# Two Helices on a Thioesterase: A Worked Example in Binder Design

The target is a thioesterase, and the sequence shown may be one domain of it. The binder is a minibinder, a small helical protein.

Target sequence: MTDAAPANEKLLATAGALFVSFPHCVTLGMQYLGSVGRKPTLKVDWRDDLVGNPASGVLHGGVITSIVDTTSAIAVTAHMIELETIATLDLRIDYLKAATPGKAIYCTAECYRLASQIAFTRAVCYHDSPDDPIAHGVATFMRDSNPKPMLVEGAA

Starting binder sequence: SNLKFRQPMMLMKLIVKLVLADFTPQQIAKKILEKMEKEGIKVSPENAKEIREKAKKYEEEGDLQSFVQALLMIINKTLAEN

This is the structural model for those sequences.
């Protein structure tokens, strides 16, 4: 049994469990590790079947992209009163160094601005500590408070 | 065609609303099964049984988040069968 949590913290924990249950997240083995200060952390263990380059043991190029996108999406929900549909508008990843074969990848993300239609996030990927990152990500997400703003006047 | 994405999100939103309203896993399972029936989603007897069994298990363990994860996995399996 957990202590009574604020509504946003309960929403964040529930969103974390839900997002990692999407088929592609299950395939990658994404694990929701909880959150501190509205900063969720996900983990993907290294596995042979996720290797993109068998000679080097380096994970498929999409693993970091996927964990950054998913962790960031979860971070956005920490600032909501109910789950909203969100869509990634832009995602940029600066790769600082190659991921080490055999080590798990962690990603911690934060929503640092929630505007009426756009959410802004930053994320760090690491093996051991966020202070020694392997990648940084920044993203923007469209919120569903106006799910079809450009189509409202001319769409069927 | 694109109903596949709308149905999971609709059900996820309901799960979140029920969690925030402090419904128990077994209450959530009942509401979700009722919602799927109302939406015309065919739930096999095996999947419905699994949802109810997971709800009972995780309610007894006090592990709401494991229940939510298991529930969505079974929902996605059910939707794929439709």

All structures and outcomes here are computed predictions; no assay has tested any of them.

The binder meets the target mainly through its helices 1 and 4. Most of the target's site is a helical surface running from Asn8 to Val26, with nonpolar patches at Leu11, Ala17, Leu18 and Phe22. Beside it lies a loop holding Leu83, Glu84 and Thr85. Two charges stand out: target Lys10, which forms a salt bridge with the binder's Asp22, and target Glu84, which lies against the binder's Lys13. Each mutant below carries two edits and is compared with the baseline, the best design so far.

## 1. Met12Leu and Lys13His

Both edits are in helix 1. In the baseline, Met12 packs against target Leu18, Phe22 and Leu83, while Lys13 lies against target Glu84 and hydrogen-bonds to target Thr85.

The mutant is predicted to bind worse, so the baseline stands. The model gives no reliable placement for the new side chains. One likely factor is charge: histidine is mostly neutral at physiological pH, so it would answer Glu84 less well than lysine.

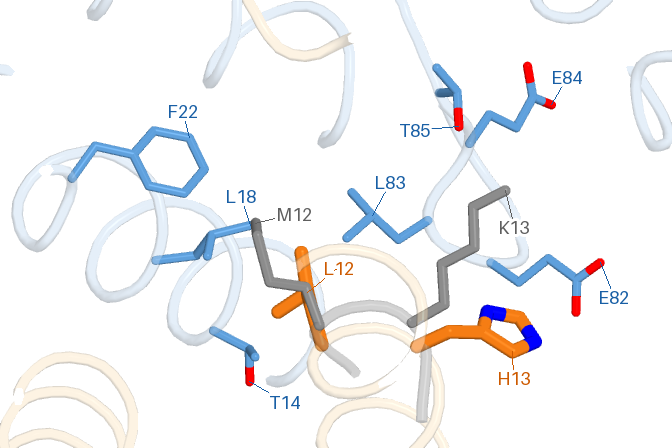
Met12Leu and Lys13His, with the old side chains in gray, the new ones in orange and target residues including Leu18, Phe22, Leu83 and Glu84 in blue. Only one of the repeated predictions is pictured each time, with dashes for its possible hydrogen bonds; a bond that most other predictions lack is treated as absent in the text.

## 2. Val68Met and Asn76His

These edits are in helix 4. Val68 packs against target Thr14, Ala17 and Leu18. Asn76 makes only slight contact with target Ser21 and Pro23.

Predicted binding is stronger, and this mutant becomes the baseline. Met68 keeps Thr14 and Leu18 but loses Ala17, whereas His76 now packs on target Phe22 and Pro23. In helix 1, Met12 gains Phe19, and Val16 trades Leu11 for Thr14. The broader contact of the aromatic His76 may help, though the pair does not separate the two edits.

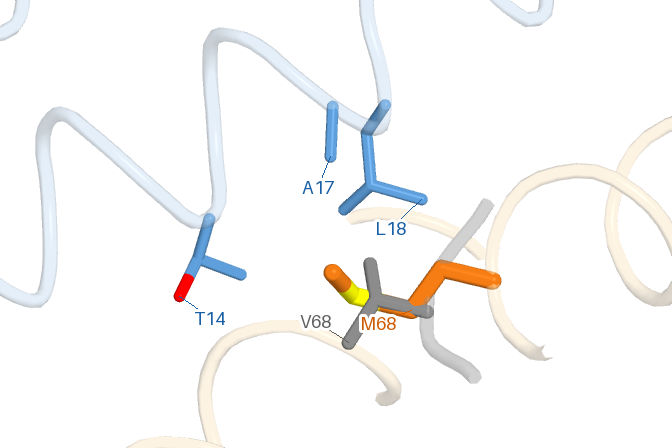
Val68Met beside target Thr14, Ala17 and Leu18.

## 3. Ser1Asn and Met9Ile

Ser1, at the binder's start, only brushes target Asp69 and Thr88. Met9, in helix 1, packs against target Leu83.

The mutant is predicted to destabilize the complex markedly, and the baseline is kept. Neither new residue has a dependable modelled position. Isoleucine is as nonpolar as methionine, so lost greasiness is not the explanation; its shorter, branched shape may suit Leu83 less well.

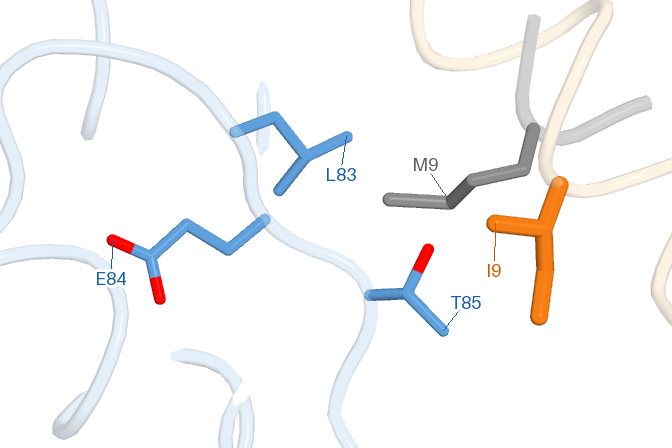
Met9Ile beside target Leu83, Glu84 and Thr85.

## 4. Leu3Tyr and Val16Ile

Both positions are in helix 1. Leu3 packs on target Ile86 and Ala87, and Val16 on target Thr14 and Leu83.

Predicted binding is weaker, and the baseline does not change. The new contacts cannot be read with confidence. Both edits enlarge a side chain that already touches the target, so crowding is a plausible cause, but the mutant cannot say at which position.

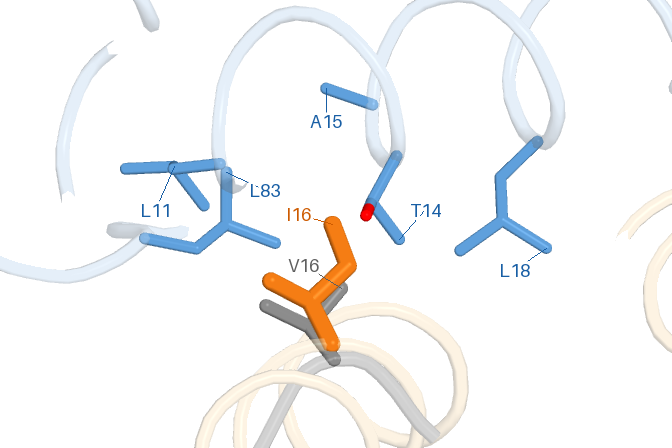
Val16Ile beside target Leu11, Thr14, Leu18 and Leu83.

## 5. Met9Arg and Met73Glu

Met9 again faces target Leu83 from helix 1. Met73, in helix 4, packs on target Val26.

This mutant is predicted to bind much worse and is set aside. The model offers no trustworthy view of either new side chain. Each edit puts a charge where a nonpolar residue had met a nonpolar partner, which probably costs binding at one site or both.

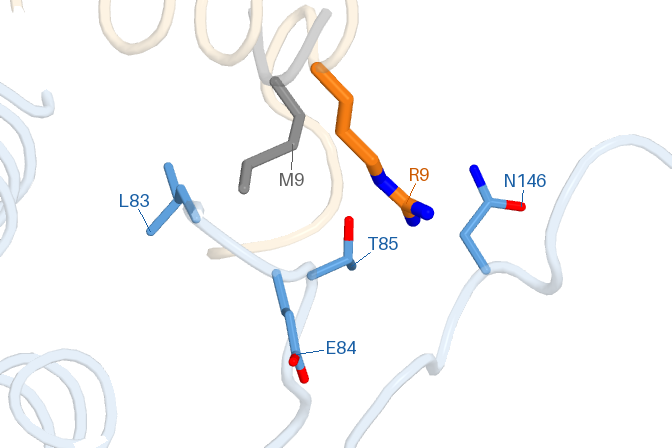
Met9Arg beside target Leu83, Glu84, Thr85 and Asn146.

## 6. Met12Phe and Val19Glu

In helix 1, Met12 now packs on target Leu18, Phe19, Phe22 and Leu83. Val19 packs on target Thr14, and its backbone hydrogen-bonds to target Lys10.

The mutant is predicted to destabilize the complex, leaving the baseline in place. Phe12 keeps Leu18 and Phe22 but loses Phe19 and Leu83. Glu19 hydrogen-bonds to Thr14, while the backbone bond to Lys10 is gone. Nearby, Ile15 loses target Leu18 and Met68 loses Thr14, though Met9 gains Thr85. The new hydrogen bond perhaps does not repay the lost packing.

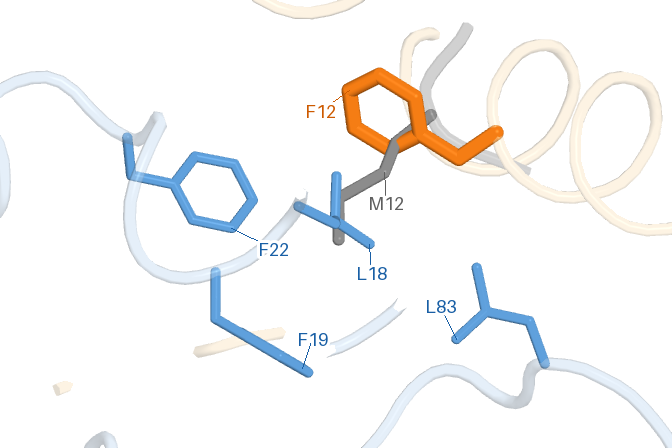
Met12Phe beside target Leu18, Phe19, Phe22 and Leu83.

## 7. Gln65Glu and Leu72Gly

Both edits are in helix 4. Gln65 packs on target Ala17, and Leu72 on target Leu18 and Ser21.

Predicted binding is much stronger, and this mutant is the new baseline. Glu65 packs on target Ala13 and Tyr32. Gly72 has only faint contact with Leu18 and Ser21. Elsewhere, Lys13 gains Glu84, Val16 gains Leu11 and Gln69 gains Val20. Removing the bulk of Leu72 may relieve crowding and let neighbors pack better, but Gln65Glu could equally share the credit.

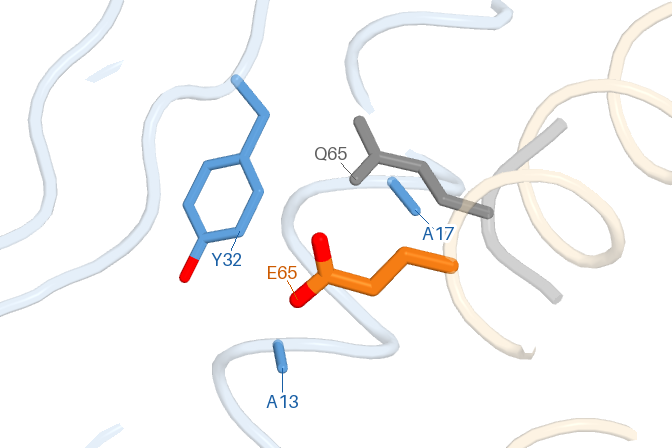
Gln65Glu beside target Ala13, Ala17 and Tyr32.

## 8. Val19Gln and Lys38Arg

Val19 packs on target Lys10 and hydrogen-bonds to it through its backbone. Lys38, in helix 2, has no steady contact with the target.

The mutant is predicted to bind worse, so the baseline holds. Arg38 still touches nothing on the target. Gln19 keeps the backbone bond, and its side chain adds hydrogen bonds to the backbone of Lys10 and to Thr14. Yet Val16 loses Thr14, Leu20 loses Lys10 and Gln69 loses Val20. As with Glu19, the polar gains seem not to cover the packing lost around them.

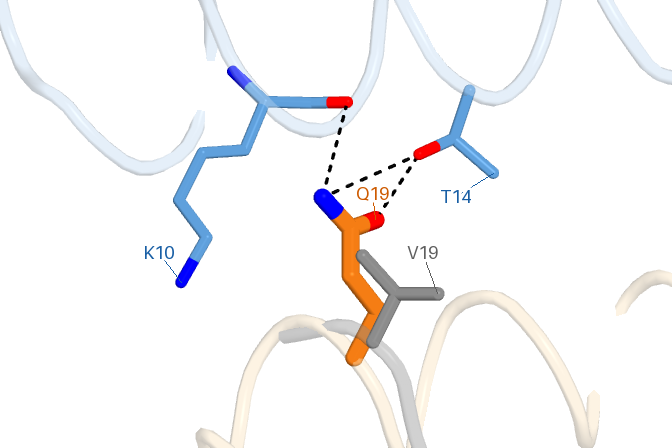
Val19Gln beside target Lys10 and Thr14.

## 9. Met68Phe and Gly72Ser

In helix 4, Met68 packs on target Thr14 and Leu18, and Gly72 lies lightly near target Leu18 and Ser21.

Predicted binding is much weaker; the baseline remains. Phe68 keeps Thr14 but loses Leu18, and Ser72 touches the target no more than Gly72 did. In helix 1, Met12 loses Phe19 and Leu83, and Leu20 loses Leu11, against one gain, Met9 on Phe19. The rigid bulk of phenylalanine may fit poorly here, although Ser72 could contribute.

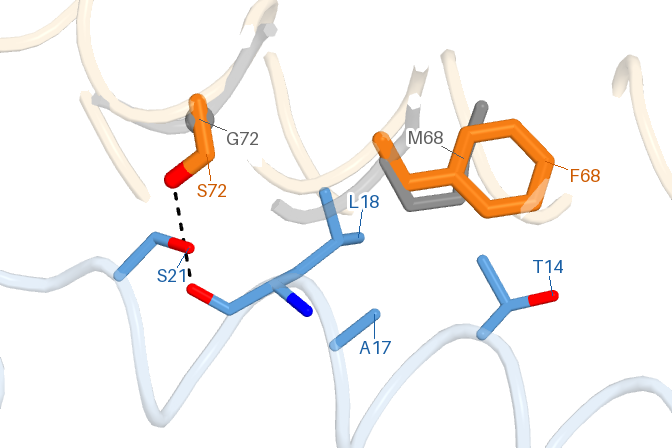
Met68Phe and Gly72Ser beside target Thr14, Ala17, Leu18 and Ser21.

## 10. Met12Leu and Lys13Leu

Met12 packs on target Leu18, Phe19, Phe22 and Leu83. Lys13 touches target Leu83, Glu84 and Thr85, hydrogen-bonds to Thr85 and forms a salt bridge with target Asp144.

This mutant is predicted to destabilize the complex strongly, and the baseline is retained. The binder shifts on the target. Leu12 keeps only Leu18 and Phe22; Leu13 still packs on its three neighbors and adds Met150, but has no polar bonds. Met9 loses Leu83 and Val16 loses Leu11. Losing the positive charge beside two acidic residues is a likely cost.

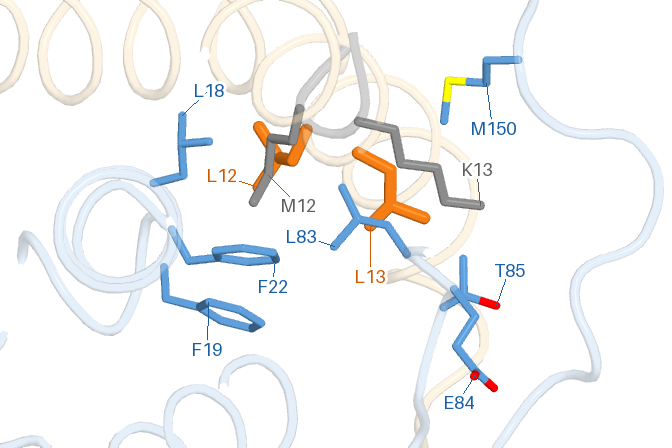
Lys13Leu and Met12Leu beside target Leu18, Phe22, Leu83, Glu84 and Met150.

## 11. Val19Leu and Met68His

Val19 packs on target Lys10 and holds it with a backbone hydrogen bond. Met68 packs on target Thr14 and Leu18.

The mutant is predicted to bind much worse, and the baseline carries on. Leu19 packs on Lys10 and Thr14, but the backbone bond is no longer seen. His68 keeps both of Met68's contacts and adds a hydrogen bond to Thr14. Meanwhile Val16 loses Thr14 and Leu20 loses Lys10. The larger Leu19 may disturb these neighbors; the polar ring of His68 is another suspect.

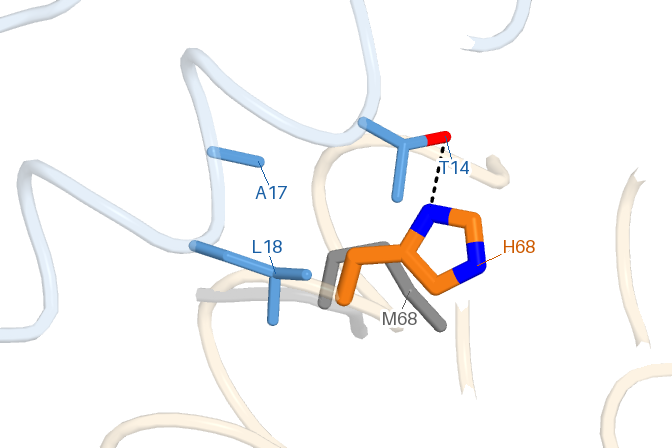
Met68His beside target Thr14, Ala17 and Leu18.

## 12. Lys13Ala and His76Leu

Lys13 has the same contacts as before: target Leu83, Glu84 and Thr85, with a salt bridge to target Asp144. His76 packs on target Phe22 and Pro23.

Predicted binding is far weaker, and the baseline stays. Ala13 grazes Leu83 and reaches nothing else, while Leu76 keeps Phe22 but not Pro23. Met68 also loses Leu18. The short, uncharged alanine gives up nearly everything Lys13 did, which probably accounts for part of the loss.

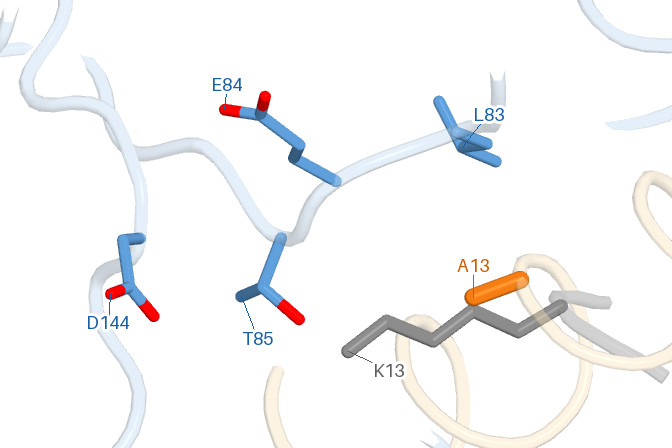
Lys13Ala beside target Leu83, Glu84, Thr85 and Asp144.

## 13. Glu65Gln and His76Gln

In helix 4, Glu65 packs on target Ala13 and Tyr32, and His76 on target Phe22 and Pro23.

The mutant is predicted to destabilize the complex, and the baseline is unchanged. Gln65 stays on Tyr32 and its side chain hydrogen-bonds to that residue's backbone, but Ala13 is lost. Gln76 touches the same residues as His76. These contacts do not clearly explain the result; losing the aromatic ring at position 76 is one possibility.

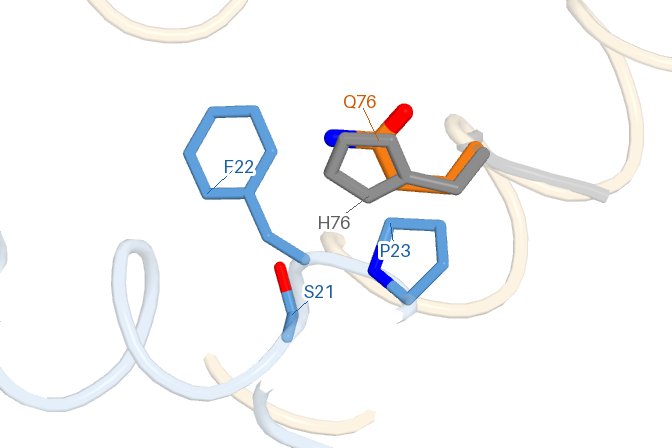
His76Gln beside target Ser21, Phe22 and Pro23.

## 14. Leu20Lys and Gly72Ala

Leu20, near the end of helix 1, packs on target Lys10 and Leu11. Gly72 sits lightly by target Leu18 and Ser21.

This mutant is predicted to bind much worse and is not carried forward. Lys20 leaves both old partners and hydrogen-bonds to the backbone of target Ile81. Ala72 packs on Leu18, while Met68 loses it. A second positive charge near target Lys10 is likely unfavorable, though Ala72 may also play a part.

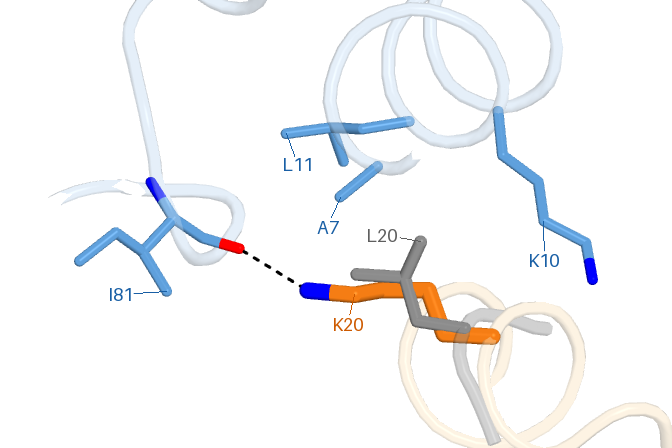
Leu20Lys beside target Ala7, Lys10, Leu11 and Ile81.

## 15. Met12Phe and Met68Val

Met12 packs on target Leu18, Phe19, Phe22 and Leu83. Met68 packs on target Thr14 and Leu18.

The mutant is predicted to stabilize the complex, and it becomes the baseline. Phe12 keeps Leu18 and Phe22 but gives up Phe19 and Leu83. Val68 packs on Thr14, Ala17 and Leu18, and Lys13 no longer packs on Thr85. The contacts alone do not explain the gain. Since Phe12 also appeared in a weaker mutant beside Val19Glu, that glutamate may have been the burden there.

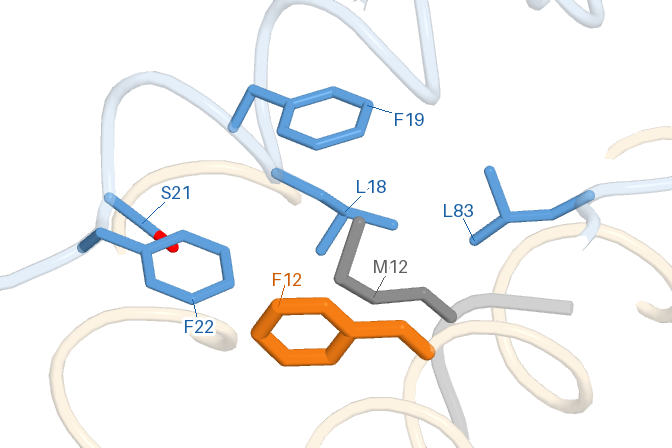
Met12Phe beside target Leu18, Phe19, Phe22 and Leu83.

## 16. Phe12Gln and Met73Lys

Phe12 packs on target Leu18 and Phe22. Met73 packs on target Ser21 and Val26.

Predicted binding is weaker, so the baseline stands. Gln12 and Lys73 touch the same target residues as their predecessors, and the only listed loss is Glu65 on Ala13. The chemistry differs more than the contacts: polar and charged groups now face largely nonpolar partners, a probable penalty.

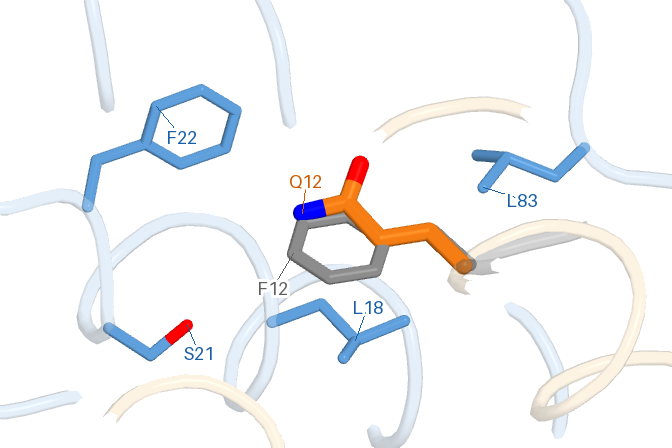
Phe12Gln beside target Leu18, Ser21, Phe22 and Leu83.

## 17. Lys13Phe and Leu18Arg

Lys13 packs on target Leu83 and Glu84 and hydrogen-bonds to target Thr85. The binder's own Leu18, also in helix 1, has no steady contact with the target.

The mutant is predicted to destabilize the complex severely, and the baseline is kept. No firm pose emerges, so new contacts cannot be described. Phe13 lacks the charge that suits Glu84; Arg18 may instead harm the binder's own fold, and the two effects cannot be separated.

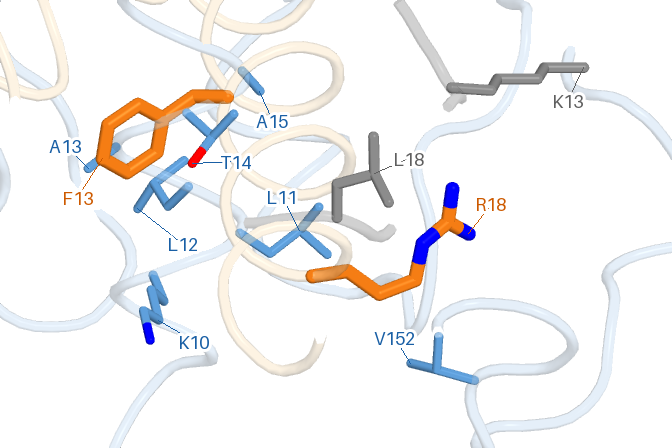
Lys13Phe and Leu18Arg, with the mutant laid onto the earlier design's pose, near target Lys10, Leu11, Thr14 and Val152.

## 18. Lys13Arg and Gly72Pro

Lys13 has the same contacts with target Leu83, Glu84 and Thr85. Gly72 still makes only light contact with target Leu18 and Ser21.

Predicted binding is much weaker, and the baseline survives. The binder shifts. Arg13 packs on Leu83 and Pro147, without Glu84 or the bond to Thr85; Pro72 packs on Leu18 and Ser21. Pro8 and Met9 gain Phe22, and His76 hydrogen-bonds to Ser21, but Val16 and Val19 lose Thr14 and Glu65 loses Ala13. Proline tends to disrupt helices, which may contribute to the shift.

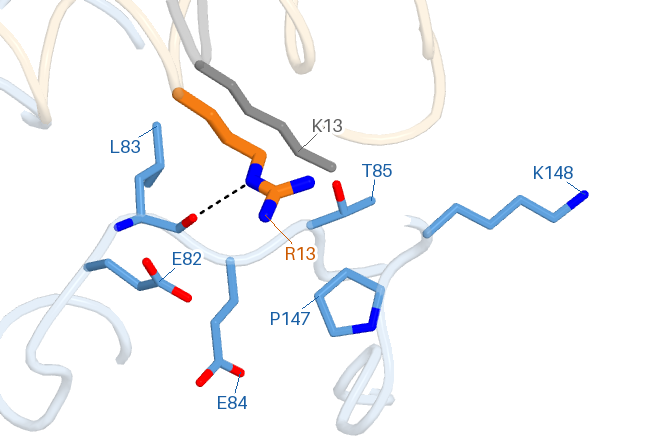
Lys13Arg beside target Leu83, Glu84, Thr85 and Pro147.

## The best design

The best design is the mutant from section 15. Against the start it carries Met12Phe, Gln65Glu, Leu72Gly and Asn76His, with valine back at position 68. It is predicted to bind much better than the starting design.

Final binder sequence: SNLKFRQPMMLFKLIVKLVLADFTPQQIAKKILEKMEKEGIKVSPENAKEIREKAKKYEEEGDLESFVQALGMIIHKTLAEN

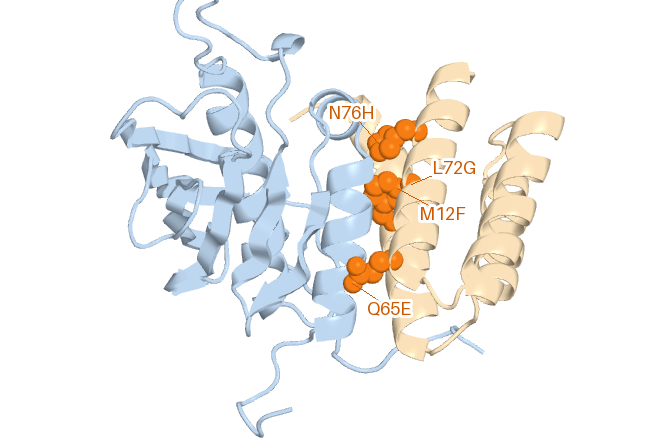
The whole final complex, with the target in pale blue, the binder in pale orange and the side chains that differ from the start as orange spheres.

## What this target wants from a binder

The predictions favor a mostly nonpolar helix 1 with one well-placed positive charge. At position 13, lysine suits target Leu83, Glu84 and Thr85; histidine, leucine, alanine, phenylalanine and arginine all appear in weaker mutants, so charge alone is not enough. Position 9 favors methionine against target Leu83. Position 12 favors a large nonpolar side chain against target Leu18 and Phe22, with phenylalanine in the best design and leucine or glutamine only in weaker ones. Valine is favored at 16 and 19, and leucine at 20, beside target Lys10 and Leu11.

In helix 4, position 68 accepts valine or methionine, but phenylalanine and histidine do poorly. Glycine is favored at 72, where serine, alanine and proline all accompany large losses. Methionine at 73 suits target Val26 better than a charged residue, and histidine at 76 suits target Phe22 and Pro23. Glutamate at 65 comes with the better designs, for reasons the contacts leave unclear.

What to avoid is charge against the nonpolar patches, added bulk where the helices already fit closely, and new hydrogen bonds bought with lost packing. Because every mutant paired two edits, these are leanings for each position, not proofs. The clearest case is Val19Gln, whose partner edit never touches the target. The salt bridge between the binder's Asp22 and target Lys10 was never varied, so its worth remains open.